The target was a phosphoglycerate mutase family protein from Chloroflexota.

Target sequence: MNNVLAEAMSYDEYIATRSHEPDLTPIGEEQAKRLAHFFGDIPQLGSDLTERRASISERPVTALYTSPMLRALRTTAPLAAALGLAPCVWVDLHEHGGLFTGDPRNGTAVNFSGMGKKEMQMRFPGFILPPEITDEGWWWNGYEPLEQCMARAQRVAETLRTWATTRKDEVILMVTHGTFMDQLLKALIGAGEQPNFYFNHLNTGISRVDFLEDGLIALRYLNRAPHLSLDLYTR

Starting minibinder sequence: IEELKFIEEKLEEGAELYINIEYNEKLNTLIIILNLEYLEGDIEYTMILILFIDLDTGKIKYYYQYYYDDDEGKYKFEKFIVKN

This is the structural model for those sequences.
């Protein structure tokens, strides 16, 4: 049985970053710190590791993936430290719309290519960067319409289904974004295009998807935030 | 609806339920996502129920269900319309 964990970033940060890549807010930094403590407290694989409720209990993370967007990289850094894992940057985990300046609602959005490889290596040492992260950035397509985000979510879902067979004993934590998370979850459960509802997440809200032995996919939970007190709930 | 009764019965048997609530202002609709994790024998199952409640009437208009279909041996995602 392969276990896959999916992570969503805040809607509020999505709104704030539409014109370029602002850093985390002080509340966002606290949320990221608490998320790291939550996953860091889960028992690591080893001779002393016990699992009393196999299907319900959280399991130690074995691999960490992140969106290349600044807010995801900043959220992932404390996780990487707490888990002792080198995060892999996965470009396809970026938020709906990509990087742009201007306003997509009136057709004035202009491409922004994102953080280049040298800056990313300097600010996030030990992150594993794919070839798509160039010295000039990683995004070239201007504003990404929703149908392209849906297609990207399908590609990620297919990769996860393949990994369910080739990486069957892993627990994968992915740091991604609200609209992309919604599309990915819908792709995984076979919901198709469903504009009338949205799998909404709190900032650092956690969702879990298990890939079962018979090819079944179980959505274990949606939008848990056990690491947050109510005063830290933001969207 | 029958699915709410099913959830209640499974909770009495020790199932876990996760609840997510959203409000859609444009539609004046309360959206309740119920995510049930339950056992039948030794086999784990998931059910997701997405309720659309019209706040003008207080009634469920329709819902979506993600569930295991025993006849087809697979999970399905379907829309159901409630007639009131």
């Amino acid at each position: 049985m392969n276990n896959v964990l999916a992570e969503a970033m805040s809607y509020d940060e999505y709104i704030a970053t539409r014109s370029h890549e602002p850093d985390l807010t002080p509340i966002g930094e606290e949320q990221a710190k608490r998320l790291a403590h939550f996953f860091g407290d889960i028992p690591q694989l080893g001779s002393d590791l016990t699992e009393r409720r196999a299907s319900i209990s959280e399991r130690p993370v074995t691999a960490l993936y992140t969106s290349p967007m600044l807010r995801a990289l900043r959220t992932t850094a404390p996780l990487a430290a707490a888990l002792g894992l080198a995060p892999c940057v996965w470009v396809d985990l970026h938020e709906h719309g990509g990087l742009f300046t201007g306003d997509p609602r009136n057709g004035t959005a202009v491409n922004f290519s994102g953080m280049g490889k040298k800056e990313m290596q300097m600010r996030f040492p030990g992150f594993i960067l794919p070839p798509e992260i160039t010295d000039e950035g990683w995004w070239w397509n201007g504003y990404e319409p929703l149908e392209q985000c849906m297609a990207r979510a399908q590609r990620v879902a297919e990769t996860l289904r393949t990994w369910a067979t080739t990486r069957k004993d892993e627990v994968i934590l992915m740091v991604t974004h609200g609209t992309f998370m919604d599309q990915l979850l819908k792709a995984l459960i076979g919901a198709g295009e469903q504009p009338n509802f949205y799998f909404n997440h709190l900032n650092t809200g956690i969702s879990r998807v298990d890939f079962l032995e018979d090819g079944l996919i179980a959505l274990r939970y949606l939008n848990r935030a056990p690491h947050l007190s109510l005063d830290l709930y933001t969207r | 609806i029958e699915e709410l009764k099913f959830i209640e019965e499974k909770l009495e048997e020790g199932a876990e339920l996760y609840i997510n609530i959203e409000y859609n202002e444009k539609l004046n609709t309360l959206i309740i996502i119920l995510n049930l994790e339950y056992l039948e024998g030794d086999i784990e199952y998931t059910m997701i129920l997405i309720l659309f409640i019209d706040l003008d009437t207080g009634k469920i208009k329709y819902y979506y269900q993600y569930y295991y279909d025993d006849d087809e041996g697979k999970y399905k995602f379907e829309k159901f319309i409630v007639k009131n």

All structures and outcomes described here were computed predictions, not experimental measurements.

The first design combined three binder substitutions, N35->Q, E44->L and F52->V. In silico, its affinity improved greatly over the starting sequence. Q35 hydrogen-bonded to the target backbone at L222 instead of L219. L44 gave up a hydrogen bond to target S55 and a salt bridge to R220, but lay against S55 and the nonpolar I56. V52 only grazed target N196, whereas F52 had covered N196 and F197. No single substitution could be credited, and all three entered the parent sequence.

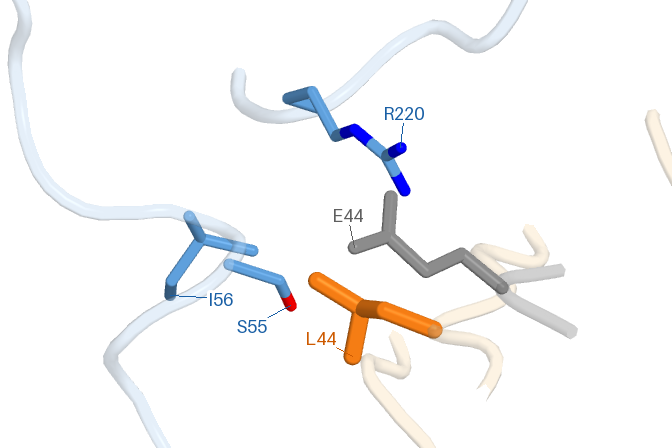
E44->L beside target S55, I56 and R220, with the old side chain gray, the new one orange and target residues blue. Here and below, any dashes link polar atoms that lie close in one sampled model; the text follows the consensus of the predictions, so the two can differ.

The next design carried L39->F. On this prediction, the substitution made binding weaker. On the binder's second strand, L39 had touched target R52, and F39 reached I56 as well. The added contact did not explain the decline, and leucine stayed.

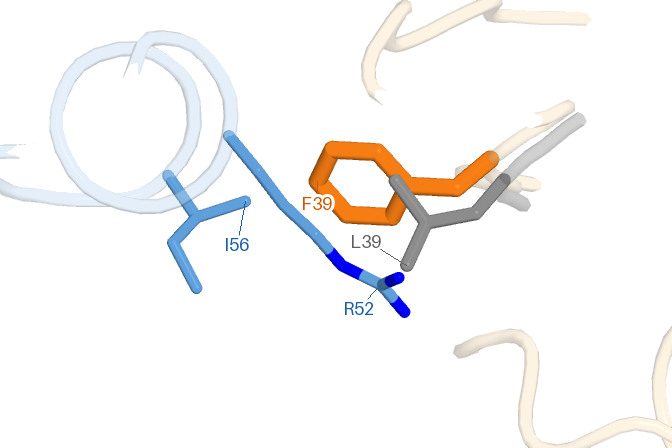
L39->F beside target R52 and I56.

Carrying V52->S, the binder was predicted to be far weaker than the parent sequence. V52, on the third strand, had scarcely met target N196, yet the serine variant could not be placed reliably on the target. Valine may have been supporting the binder's own sheet, and it was retained.

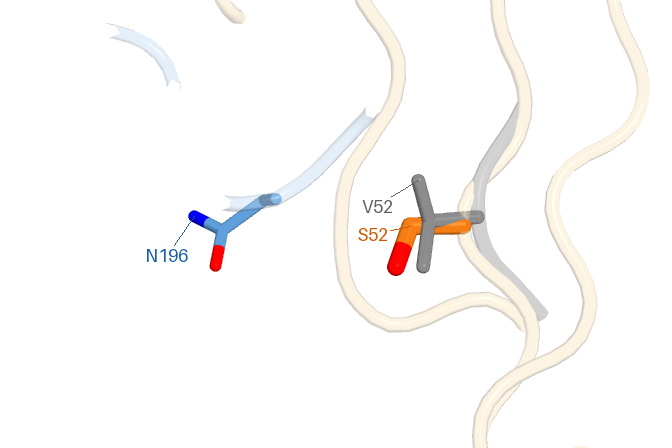
V52->S beside target N196.

Our model estimated that E22->I, on the first strand, boosted binding. Glutamate had formed a hydrogen bond with target N200 and a salt bridge with R235. Isoleucine instead rested against target Y198 and N200, while binder I31 met Y198 and binder N20 gained a hydrogen bond to N200. Nonpolar contact with the tyrosine ring probably outweighed the lost polar interactions. I22 joined the parent sequence.

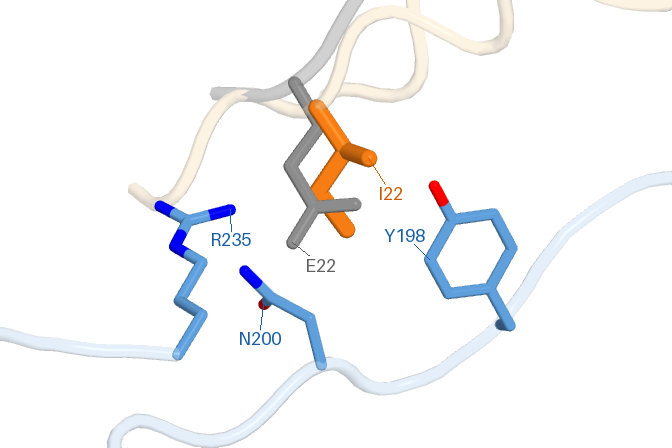
E22->I beside target Y198, N200 and R235.

Binding with I19->P worsened in the prediction. Neither residue made lasting contact with the target. Proline lacks a backbone amide hydrogen and may have distorted the binder's first strand, so the cause was probably indirect. I19 remained.

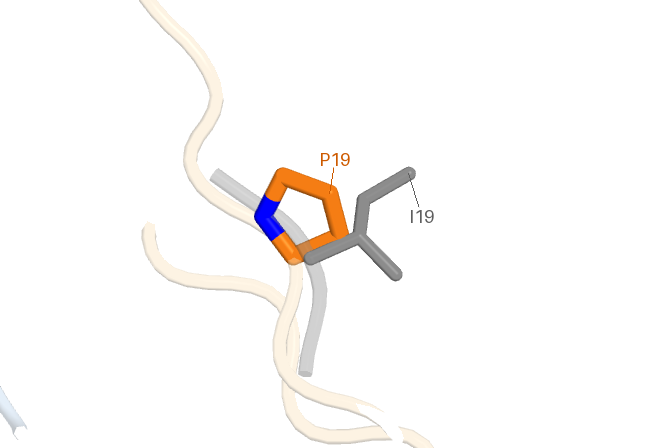
I19->P, with no target residue near enough to be drawn.

In silico, the Y75->E variant's affinity declined steeply relative to the parent sequence. Y75, on the fifth strand, had lain against target I217 and A218, and with glutamate no dependable binding arrangement emerged. A charged group presumably suited this nonpolar patch poorly. Tyrosine was kept.

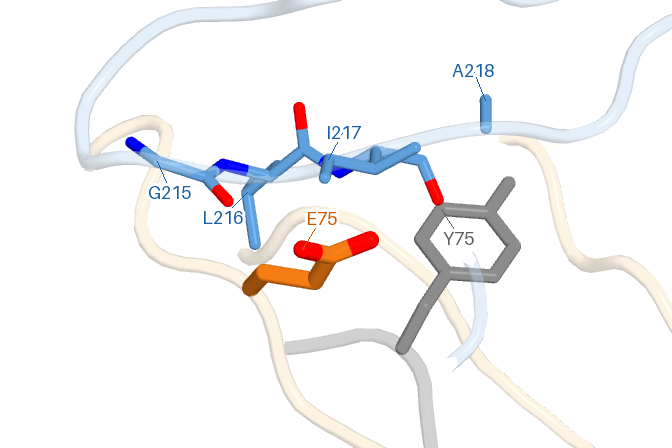
Y75->E, laid onto the parent's pose, beside target L216, I217 and A218.

Next came T46->Y, on the third strand. On this prediction, it made binding much weaker. Threonine had hydrogen-bonded to the backbone of target L219 and touched L219 and R220. Tyrosine touched target A218 and R220 and hydrogen-bonded to R220, but lost the L219 bond. Binder Q35, Y66 and Y75 also lost contacts, suggesting that the large ring disturbed its neighbours' fit. T46 stayed.

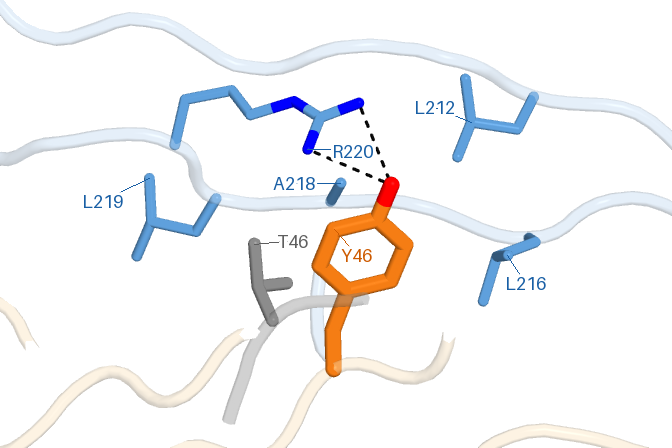
T46->Y beside target A218, L219 and R220.

Carrying I22->V, the design was expected to bind about as well as the parent sequence. Valine preserved the contacts with target Y198 and N200, so a smaller branched, nonpolar side chain apparently sufficed. The parent sequence kept isoleucine.

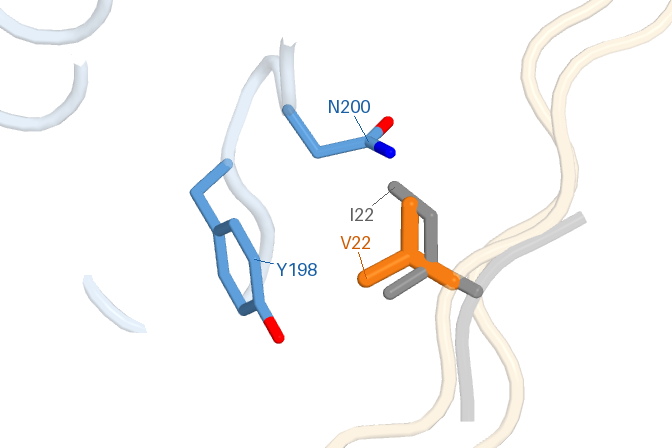
I22->V beside target Y198 and N200.

Our model estimated that Q35->N, a return to the starting residue, diminished binding. Asparagine still hydrogen-bonded to the backbone of target L222, but lost glutamine's close fit against that residue and its hydrogen bond to target R224. The extra methylene of Q35 probably supplied useful reach, and it was retained.

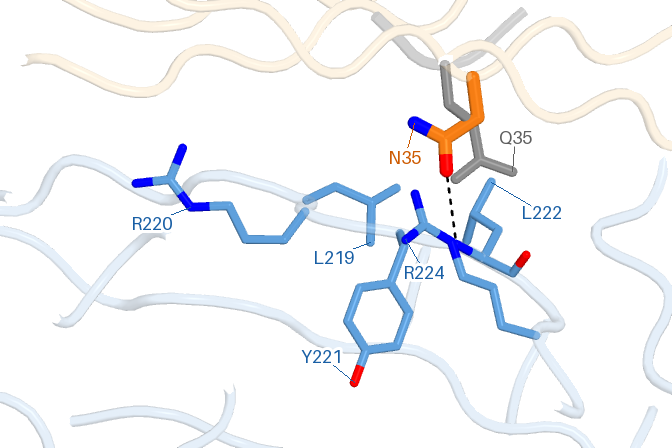
Q35->N beside target L219, L222 and R224.

L39->F was then tried again, and this time predicted binding improved. In the current parent sequence, L39 had no persistent target contact, whereas F39 met target R52 and I56, and binder L44 regained contact with target S55. The ring plausibly covered surface that leucine now left bare. The two L39->F designs differed only at binder position 22, suggesting that a change elsewhere had altered the substitution's value. F39 was carried forward.

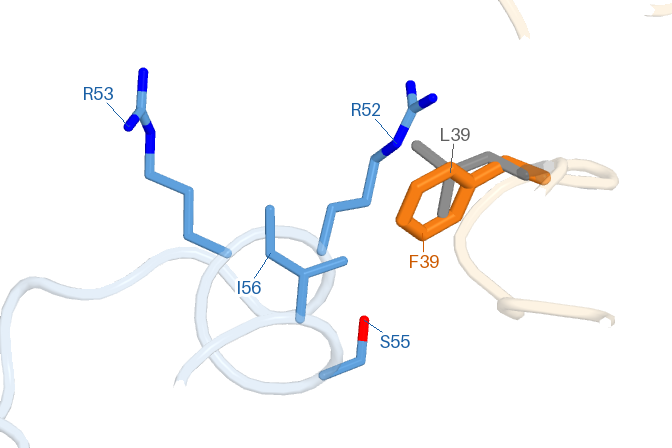
L39->F beside target R52, S55 and I56.

In silico, the K79->S variant's affinity declined relative to the parent sequence. Lysine, on the fifth strand, had brushed target Q194 and N196, while serine made no lasting contact. Binder Q35 and Y75 also lost their close fit against target L222 and I217, respectively, perhaps reflecting a shift in how the binder sat. K79 stayed.

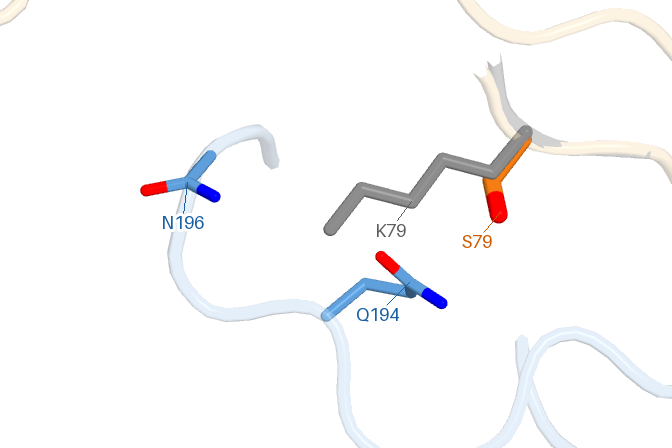
K79->S beside target Q194 and N196.

The following design carried F77->V. On this prediction, binding became far weaker. The fifth-strand phenylalanine had nestled among target I189, A191, Q194 and F197, and the valine variant yielded no trustworthy complex. Valine was probably too small to span this largely hydrophobic patch, and it was not adopted.

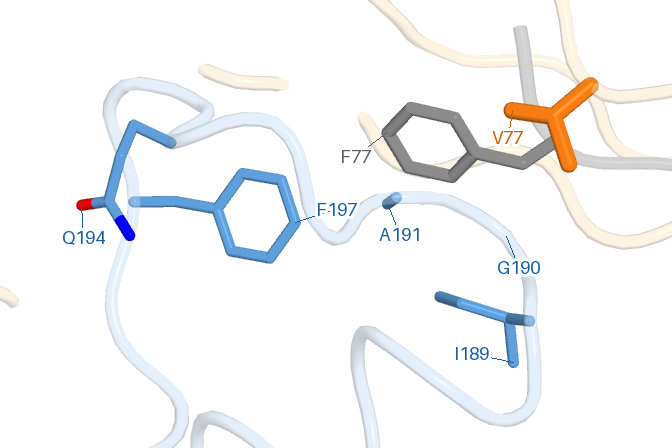
F77->V beside target I189, A191, Q194 and F197.

Carrying Y18->E, the binder was modelled as much weaker than the parent sequence. Y18, on the first strand, had leaned on target R224. Glutamate kept that contact and added a salt bridge, but binder N20, Q35 and T46 all lost interactions. The charge pair apparently could not replace the ring's broad surface or its support of the strand. Y18 remained.

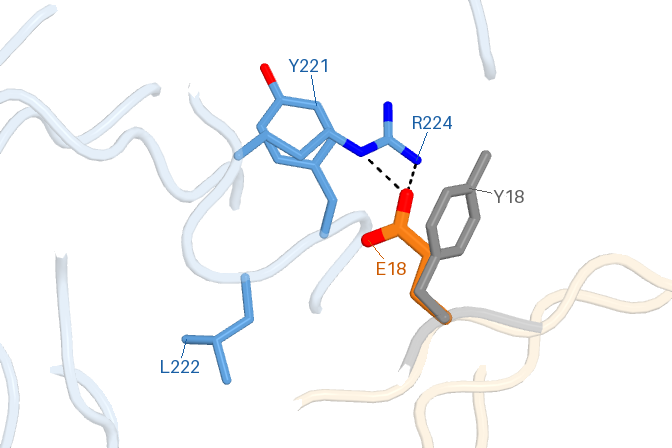
Y18->E beside target Y221, L222 and R224.

Our model estimated that Y66->F greatly diminished binding. Y66, on the fourth strand, had touched target I189 and L219 and hydrogen-bonded to the backbone of I217. Phenylalanine lacks only the hydroxyl, yet the binder's placement became uncertain, suggesting that this hydrogen bond was an anchor. Tyrosine was kept.

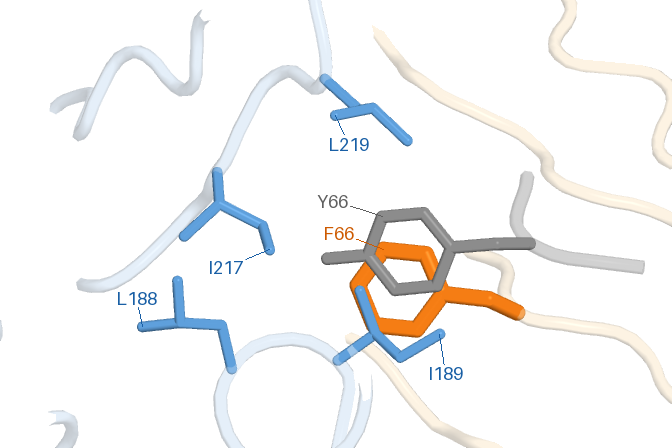
Y66->F beside target I189, I217 and L219.

Computed binding with K79->H worsened sharply. Histidine lost lysine's glancing contacts with target Q194 and N196. Elsewhere, binder E37 lost its salt bridge to target R220, and binder Y66 and Y75 lost nonpolar contacts. As with serine, lysine's length or charge may have been missed, although its faint contacts hardly explained so large a decline. K79 again stayed.

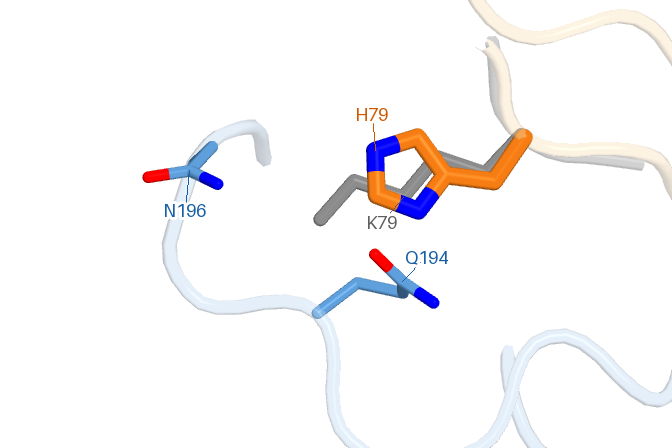
K79->H beside target Q194 and N196.

In silico, the V52->R variant's affinity fell far below that of the parent sequence. Valine had only skimmed target N196 and F197, and arginine left the binder without a reliable placement. Since both small, polar serine and long, charged arginine fared badly, this position probably needed a nonpolar side chain. V52 was retained.

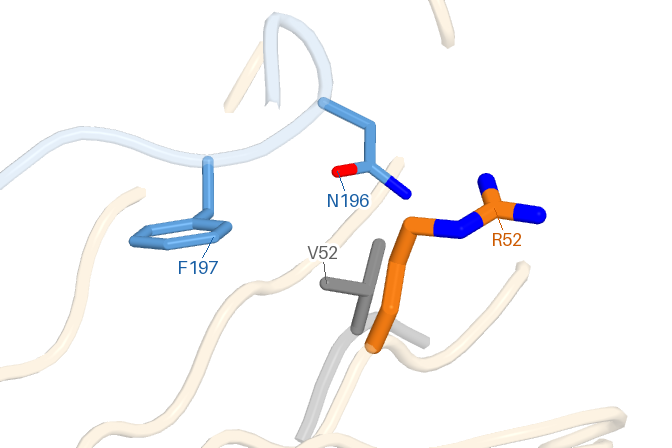
V52->R beside target N196 and F197.

Another design introduced N20->H on the first strand. On this prediction, it made binding much weaker. Histidine exchanged asparagine's hydrogen bond to target N200 for contact with target L222 and a hydrogen bond to its backbone. Binder Q35 lost its close fit against L222, and binder F39 and L44 lost contact with target I56 and S55, respectively. Histidine may have competed with Q35 and shifted the binder. N20 stayed.

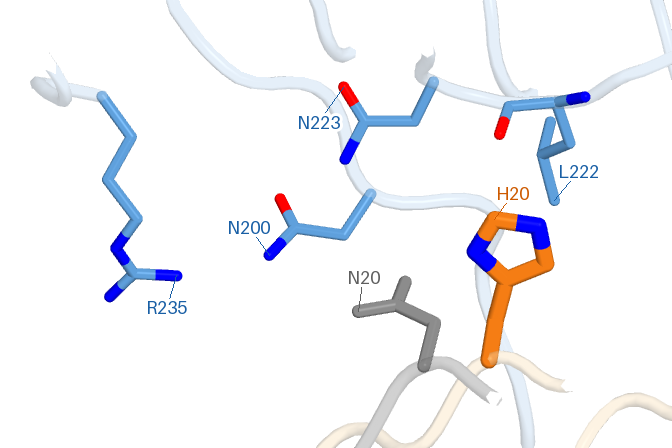
N20->H beside target N200 and L222.

The best design overall carried E22->I, N35->Q, L39->F, E44->L and F52->V. It was predicted to bind far more strongly than the starting sequence, with a confidently modelled interface.

Final sequence: IEELKFIEEKLEEGAELYINIIYNEKLNTLIIILQLEYFEGDILYTMILILVIDLDTGKIKYYYQYYYDDDEGKYKFEKFIVKN

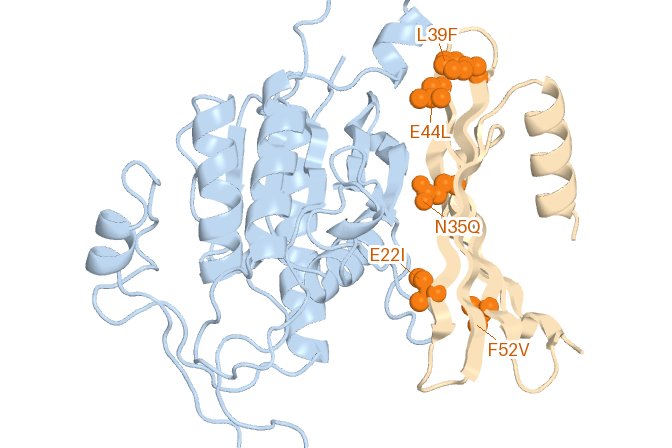
The final complex, with the target pale blue, the binder pale orange and the substituted side chains as orange spheres.

The predictions favored a binder sheet that covered the target's nonpolar patches with aromatic side chains: F77 against target I189, A191 and F197, Y75 against I217 and A218, and Y66 against I189 and L219. Isoleucine or valine at binder position 22 suited target Y198, and binder Y18 suited target R224. Binder L44 and F39 covered the target helix around I56, although phenylalanine helped only in the design that already carried I22.

The favored polar residues had the reach for particular hydrogen bonds. Binder Y66, T46 and Q35 engaged the target backbone at I217, L219 and L222, respectively, and binder N20 engaged target N200. Binder V52 and K79 were worth keeping despite their minimal contact. The predictions argued against shrinking F77, removing the Y66 hydroxyl, replacing Y18 or Y75 with glutamate, putting bulky rings at positions 20 or 46, making position 52 polar, or placing proline within the first strand.